# Shaping a minibinder for a Klebsiella DUF3168 protein

The target is a DUF3168 domain-containing protein from Klebsiella, possibly a single domain of it: MHHVSFDFVATIVNCYTENDVPVIGIGDDPFEPEHYIVISQFIDDDENIDKSIGLQTHLAERELSAAIEKIILNVSQITIVIQKSKVADVGTECINIDLTNTRDQRPLLQEYLQTIFARSSVLIEYPQ

The starting binder has 66 residues: MKEIKLTLNVEGYSMEQEFDKDNPFAYEAVKRFQEKFDKLLKKKGIEVSDEFFKKKYEEFKKLRRQ

Here is the predicted structure of the unmutated complex.
Amino acid sequence: MHHVSFDFVATIVNCYTENDVPVIGIGDDPFEPEHYIVISQFIDDDENIDKSIGLQTHLAERELSAAIEKIILNVSQITIVIQKSKVADVGTECINIDLTNTRDQRPLLQEYLQTIFARSSVLIEYPQ
Amino acid sequence: MKEIKLTLNVEGYSMEQEFDKDNPFAYEAVKRFQEKFDKLLKKKGIEVSDEFFKKKYEEFKKLRRQ
């Protein structure tokens, strides 16, 4: 069994509201990231909140709904674990992002994660 | 200017959004906007070519980089 992951170092974490939709962007350049993730929530289906949560990455620029299985957020890293059924579409099993250079954005990032995933089946773990 | 307005209009249906030129994830935002419009048109039974969306996306890229 092999484990496929992609790792990068963030230089920007941008949490904002876009037309009343919360958005998290994490990337390696403050103007045009080469490596990135974007997580957003569009509440269009009240019965399945997971389908309203979209993921875009540098590996899969088309927004994929319900693609995230688990998020692990610690003091210096965020890991996005991809749903097994979506691994082929995303191109990786997980994405590990070094947050050491964006520590000032950690409180806002955590707030946005809690907001986007509040009623979601996605597990968010906060190890030390 | 810091804001770029993109308007999509097909067969009387329209959708419009402003994008922050300085947002590092502006291209990703445009992709989401276009996909939302495409979904709306498909619900109405309207199929739009990939070339229409590609042309609008390239238009946005030029405006952002000027």
């Amino acid at each position: 069994m092999h484990h496929v992951s992609f790792d990068f170092v963030a230089t920007i974490v941008n949490c904002y509201t876009e037309n009343d939709v919360p958005v998290i962007g994490i990337g390696d350049d403050p103007f045009e990231p080469e490596h990135y993730i974007v997580i957003s929530q569009f509440i269009d289906d009240d019965e399945n909140i997971d389908k309203s949560i979209g993921l875009q990455t540098h590996l899969a620029e088309r927004e994929l709904s319900a693609a995230i299985e688990k998020i692990i957020l610690n003091v210096s890293q965020i890991t996005i674990v991809i749903q097994k059924s979506k691994v082929a579409d995303v191109g990786t099993e997980c994405i590990n992002i070094d947050l050491t250079n964006t520590r000032d954005q950690r409180p806002l990032l955590q707030e946005y994660l809690q907001t986007i995933f509040a009623r979601s089946s996605v597990l968010i773990e906060y190890p030390q | 200017m810091k804001e770029i307005k993109l308007t999509l209009n097909v067969e009387g249906y329209s959708m419009e959004q402003e994008f922050d030129k300085d947002n590092p994830f502006a291209y990703e935002a445009v992709k989401r906007f276009q996909e939302k419009f495409d979904k709306l048109l498909k619900k109405k039974g309207i199929e739009v070519s990939d070339e229409f969306f590609k042309k609008k996306y390239e238009e946005f890229k030029k405006l952002r980089r000027q």

The site centres on target strands bearing Ile12, Gly25, Tyr36, Val38 and Gln56, bordered by acidic residues such as Glu18, Glu32, Glu61 and Glu63. All structures and binding outcomes here are model predictions, not measurements. Each design mutates the incumbent, the best binder so far, and is compared with it.

## 1. Arg32Tyr

In the binder's first helix, Arg32 forms a salt bridge with target Glu18, hydrogen-bonds to Gln56 and touches Glu63. Can tyrosine stand in?

The design ranks far lower, and the model cannot place it reliably. Losing a positive charge between acidic residues is a likely cause.

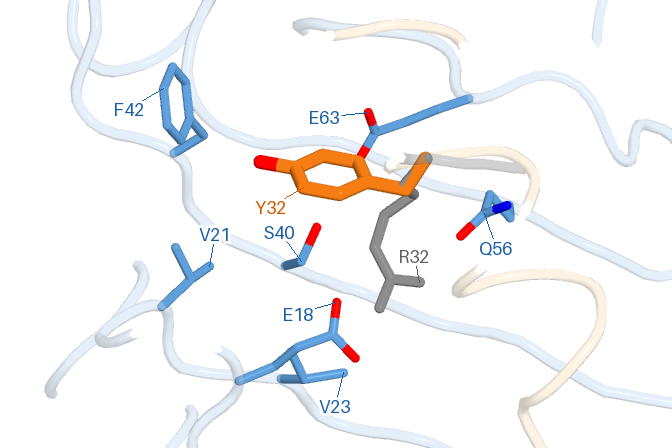
Arg32Tyr overlaid on the earlier pose, with the old side chain gray, the new one orange and target residues, including Glu18, Gln56 and Glu63, blue. The close-ups each come from a single predicted structure, whose polar contacts are dashed; some don't hold up in repeat predictions, and the text doesn't count them.

## 2. Glu28Gln

Glu28, on the same helix, lies against target Tyr36, Val38 and Gln56, hydrogen-bonding to Tyr36 and, through backbone, to Gln56. What happens without its charge?

Computed binding goes up, making this the incumbent. Gln28 still touches Tyr36 and Val38 and keeps the backbone bond, though the Tyr36 bond is absent here. A neutral amide probably suits this partly hydrophobic patch on an acidic target.

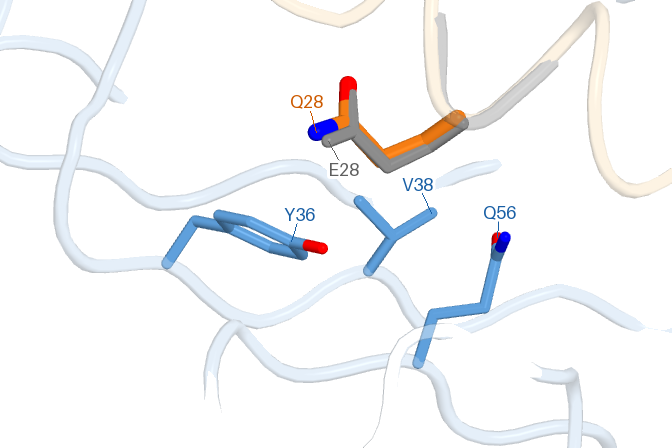
Glu28Gln beside target Tyr36, Val38 and Gln56.

## 3. Arg64Pro

Near the end of the binder's second helix, Arg64 hydrogen-bonds to the backbone of target Phe31. How does proline fare?

It is predicted to bind worse. Pro64 makes no lasting contact, and binder Tyr27 shifts from target Glu32 to Glu61. Proline cannot donate the hydrogen bond and may also disturb the helix.

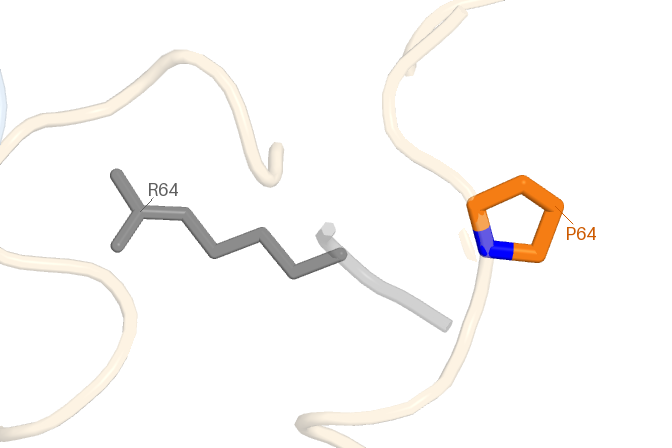
Arg64Pro, with the old binder overlaid on the new pose and no target residue near enough to draw.

## 4. Glu35Gln and Lys36Arg

In the first helix, Glu35 pairs with target Arg62 and bonds to the backbone of Glu63, close to that residue's negative charge. Lys36 has no stable partner. What do an amide and an arginine bring?

This design ranks higher and becomes the incumbent. Gln35 gives up the salt bridge but keeps the backbone bond and rests against both residues, while Arg36 reaches target Phe42. Reduced repulsion, the added contact or both could be responsible.

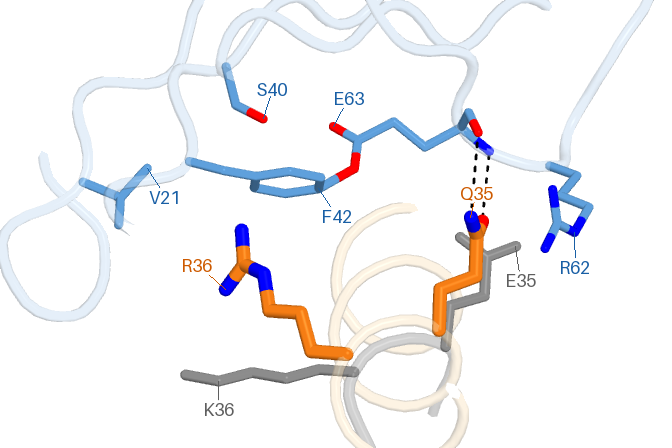
Glu35Gln and Lys36Arg near target Phe42, Arg62 and Glu63.

## 5. Pro24Tyr and Gln28His

The binder's loop residue Pro24 nestles against target Pro30, Phe31 and Pro33. Gln28 now contacts Tyr36, Val38 and Gln56, with its Tyr36 bond restored. Is there room for aromatic rings at both positions?

Computed binding drops sharply, and no dependable pose emerges. Either ring might crowd the site, and losing proline could loosen the loop.

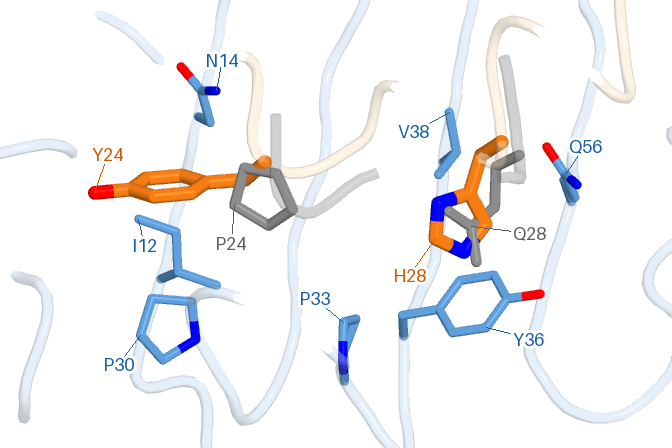
Pro24Tyr and Gln28His near target Pro30, Pro33, Tyr36 and Val38.

## 6. Gln17His and Arg32His

Gln17, on the binder's second strand, hydrogen-bonds to target Asn19, while Arg32 pairs with Glu18. Can histidines do these jobs?

The design is predicted to bind far worse. His17 bonds to target Glu18, and His32 touches Phe42 and bonds to Glu63. Short and mostly neutral, histidine loses arginine's salt bridge, a plausible cause, although His17 may contribute.

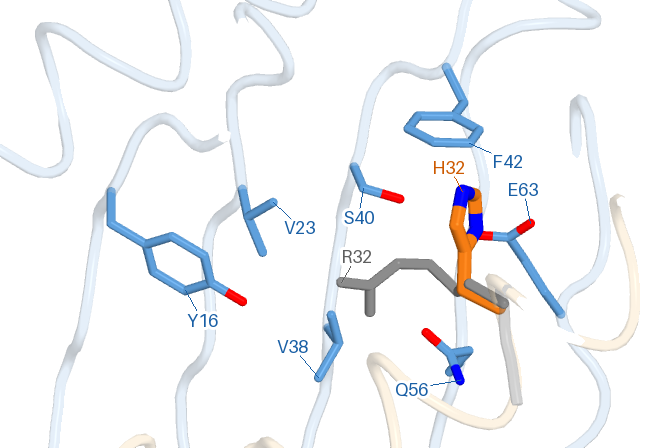
Arg32His among target Phe42, Gln56 and Glu63.

## 7. Phe25Met

Phe25, in the binder's loop, covers target Ile12, Asn14, Gly25, Ile26, Gly27, Pro33 and Val38. Will a flexible hydrophobic chain serve?

It ranks lower. Met25 gains Tyr36 but loses Ile12, Asn14 and Gly27. Glycines leave a strand's backbone exposed, and a flat ring probably covers that floor better.

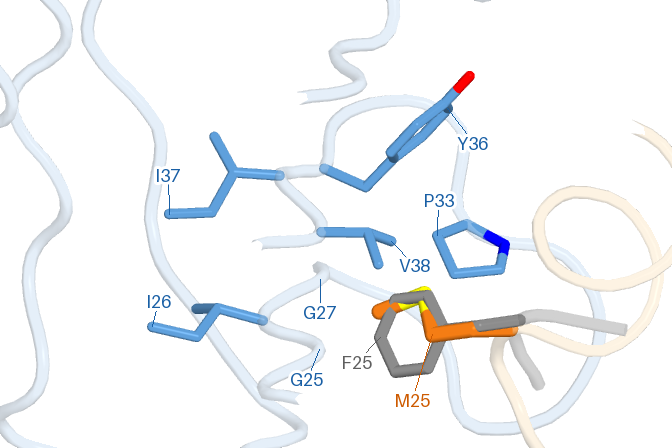
Phe25Met over target Gly25, Ile26, Gly27, Tyr36 and Val38.

## 8. Glu11Ala

Glu11 sits in a binder loop without a regular target partner. Does trimming it matter?

Computed binding is essentially unchanged, so the incumbent stays. Ala11 also stays clear of the target, which likely explains the indifference.

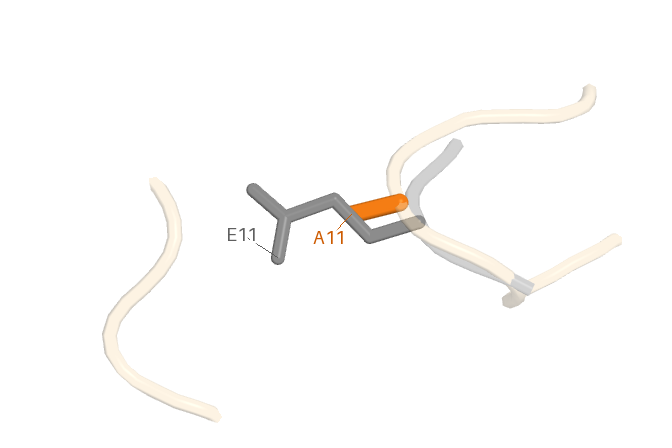
Glu11Ala, with no target residue close enough to show.

## 9. Gln28Tyr and Arg64His

Binder Gln28 hydrogen-bonds to target Tyr36 and touches Val38 and Gln56; Arg64 holds the Phe31 backbone. What follows when both become rings?

The pair ranks much lower. Tyr28 still meets Tyr36 and Val38 but loses the Tyr36 bond, and His64 disengages. Either change could be costly.

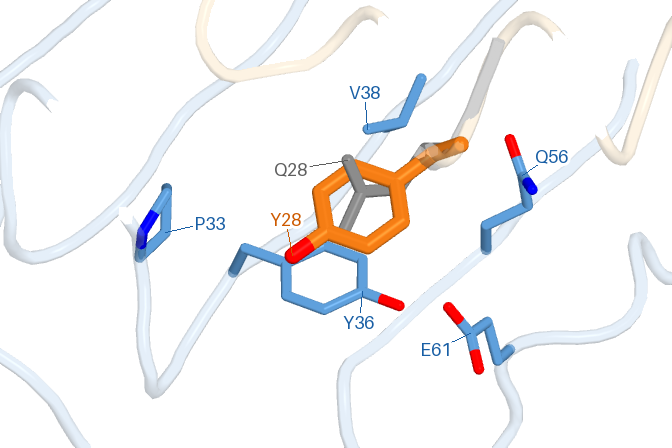
Gln28Tyr beside target Tyr36, Val38 and Gln56.

## 10. Pro24Ala, Phe25Tyr, Lys31Tyr and Arg32Val

Binder Pro24 and Phe25 cover the patch around target Pro33, Lys31 grazes Gln56 and Glu61, and Arg32 pairs with Glu18. What if all four change?

Predicted binding is far worse, with no trustworthy placement. Removing Arg32 may be enough, given the first design, but the effects cannot be separated.

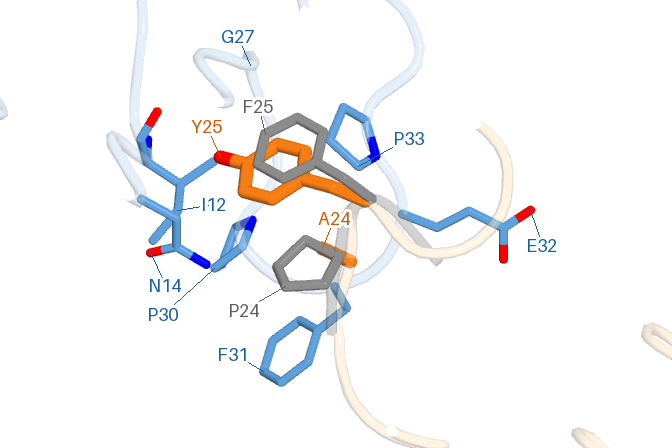
Phe25Tyr and Pro24Ala overlaid on the earlier pose, near target Ile12, Gly27, Pro30 and Pro33.

## 11. Leu6Val, Asn9Glu, Tyr27Asp and Asp38Glu

Leu6 and Asn9 in the binder's first strand and Asp38 in its first helix lack steady partners, while Tyr27 leans on target Glu32. How does this set fare?

It is predicted to bind better and takes over as incumbent. Val6, Glu9 and Asp27 stay off the target, but the longer Glu38 forms a salt bridge with Arg62. Binder Lys31 settles against target Glu61 and Arg62, and binder Tyr57 bonds to Glu61. A firmer hold on this loop may explain the gain, though no mutation is tested alone.

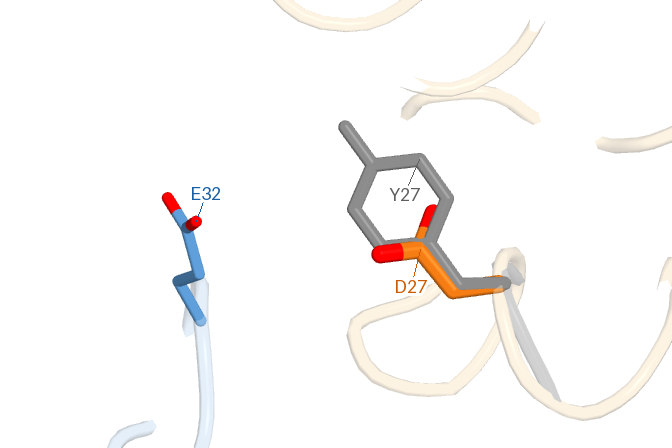
Tyr27Asp beside target Glu32.

## 12. Gln17Ser, Phe25Arg, Glu38Asp and Arg64Tyr

Binder Gln17 now only brushes target Glu18 and Asn19. Phe25 covers the glycine floor, Glu38 pairs with Arg62, and Arg64 bonds to Phe31. Can these replacements take over?

Computed binding falls steeply, and the pose is uncertain. Burying a charge in place of Phe25 is one suspect among several.

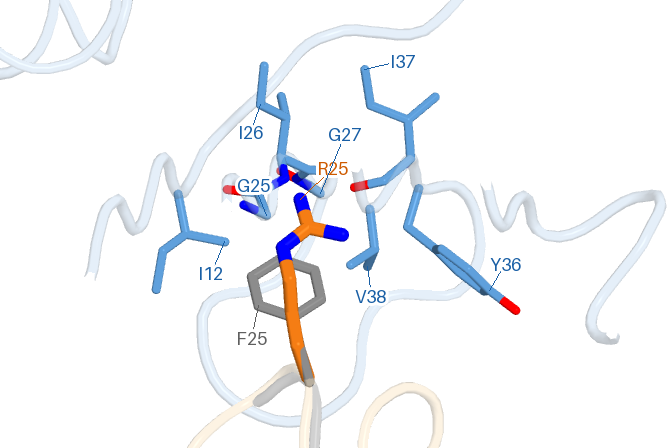
Phe25Arg overlaid on the earlier pose, above target Gly25, Gly27 and Val38.

## 13. Lys31Tyr

Lys31, in the binder's first helix, rests against target Glu61 and Arg62. What does tyrosine do here?

It ranks about level, and Lys31 is retained. Tyr31 touches the same residues, suggesting that this position supplies surface contact more than charge.

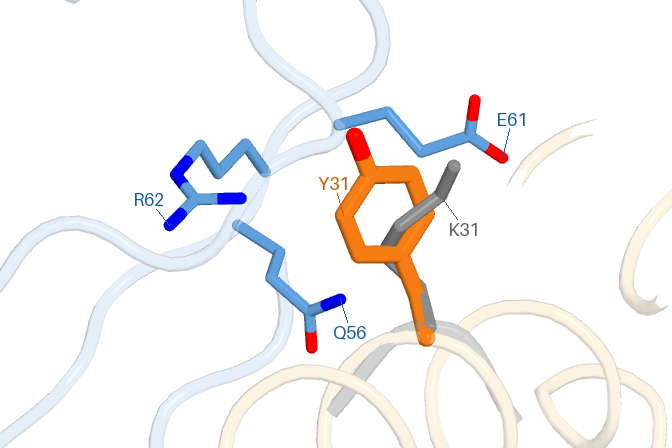
Lys31Tyr next to target Gln56, Glu61 and Arg62.

## 14. Pro24Glu, Gln35Asn, Arg36Ile and Glu38Asp

Binder Pro24 touches target Ile12, Pro30, Phe31 and Pro33. Gln35 meets Arg62 and Glu63, Arg36 meets Phe42, and Glu38 pairs with Arg62. What comes of an acidic loop residue and shorter helix side chains?

The design ranks far lower. Glu24 bonds to target Asn14 but leaves Phe31 and Pro33. Asn35 only skims Glu63, while Ile36 and Asp38 lose contact. Reach appears to matter along this helix, though losing proline may also count.

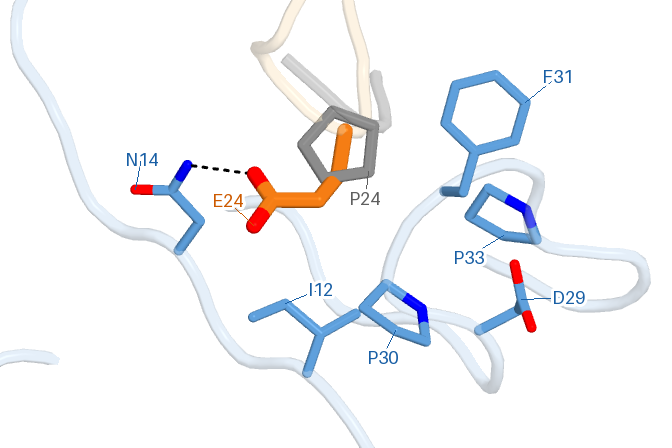
Pro24Glu near target Ile12, Asn14, Pro30 and Pro33.

## 15. Arg32Met

Binder Arg32 still links target Glu18, Gln56 and Glu63. Is a long, uncharged side chain enough?

Predicted binding is much worse. Met32 touches target Val23, Val38 and Glu63, but the salt bridge and Gln56 bond disappear, as does the hold of binder Lys31 and Tyr57 on Glu61. Hydrophobic contact apparently cannot replace arginine's charged, hydrogen-bonding tip.

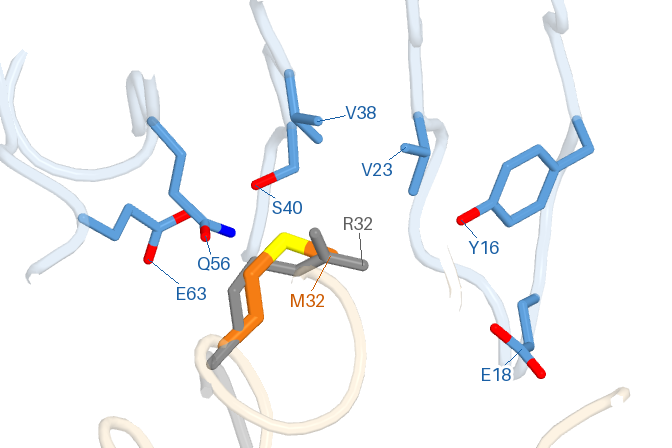
Arg32Met among target Glu18, Val23, Val38, Gln56 and Glu63.

## 16. Phe25Trp, Gln28Met, Glu38Ala and Lys39Thr

Binder Phe25 and Gln28 lie across the target's strands, while Glu38 and Lys39 form salt bridges with Arg62 and Asp44. How does a more hydrophobic face perform?

Computed binding goes down a long way. Trp25 gains target Tyr36 but loses Ile12 and Asn14. Met28 touches Pro33 and Tyr36 without hydrogen bonds, and both salt bridges vanish. The losses may add up, but their shares are unknown.

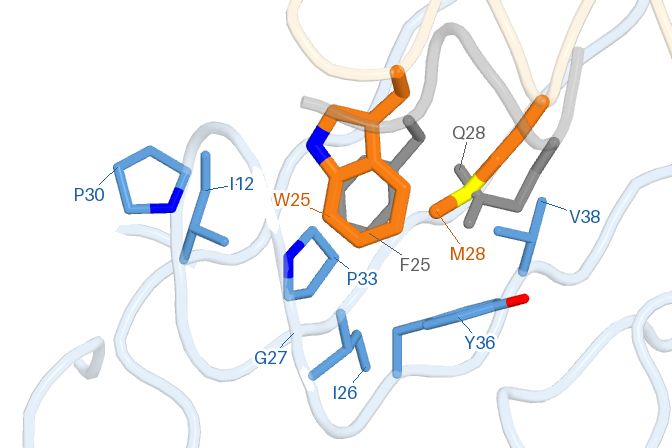
Phe25Trp and Gln28Met near target Gly27, Pro33, Tyr36 and Val38.

## What the predictions favor

The best binder is design 11, which carries Leu6Val, Asn9Glu, Tyr27Asp, Glu28Gln, Glu35Gln, Lys36Arg and Asp38Glu. It ranks far above the start, with a confidently modelled interface.

Its sequence is: MKEIKVTLEVEGYSMEQEFDKDNPFADQAVKRFQQRFEKLLKKKGIEVSDEFFKKKYEEFKKLRRQ

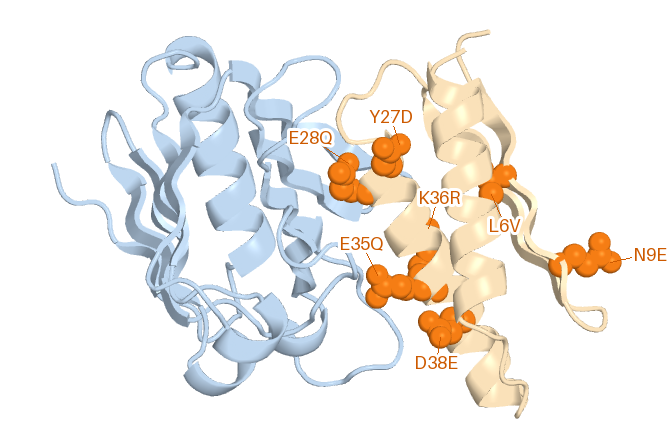
The final complex, with the target pale blue, the binder pale orange and side chains that differ from the start as orange spheres.

Single mutations give the firmest advice about the binder. The predictions favor arginine at 32 to engage target Glu18 and Gln56, phenylalanine at 25 over the glycine floor, and neutral glutamine at 28 beside Tyr36. Arginine is preferred to proline at 64, by the Phe31 backbone. Positions 11 and 31 tolerate the substitutions tried alone.

Combined mutations suggest, less certainly, keeping Pro24 against the target's Pro30 to Pro33 loop and using long polar side chains along the first helix: Gln35 for Glu63, Arg36 for Phe42, Glu38 for Arg62 and Lys39 for Asp44. The predictions argue against shortening these side chains, placing rings at 24 or 28, and above all trading away the charge of Arg32.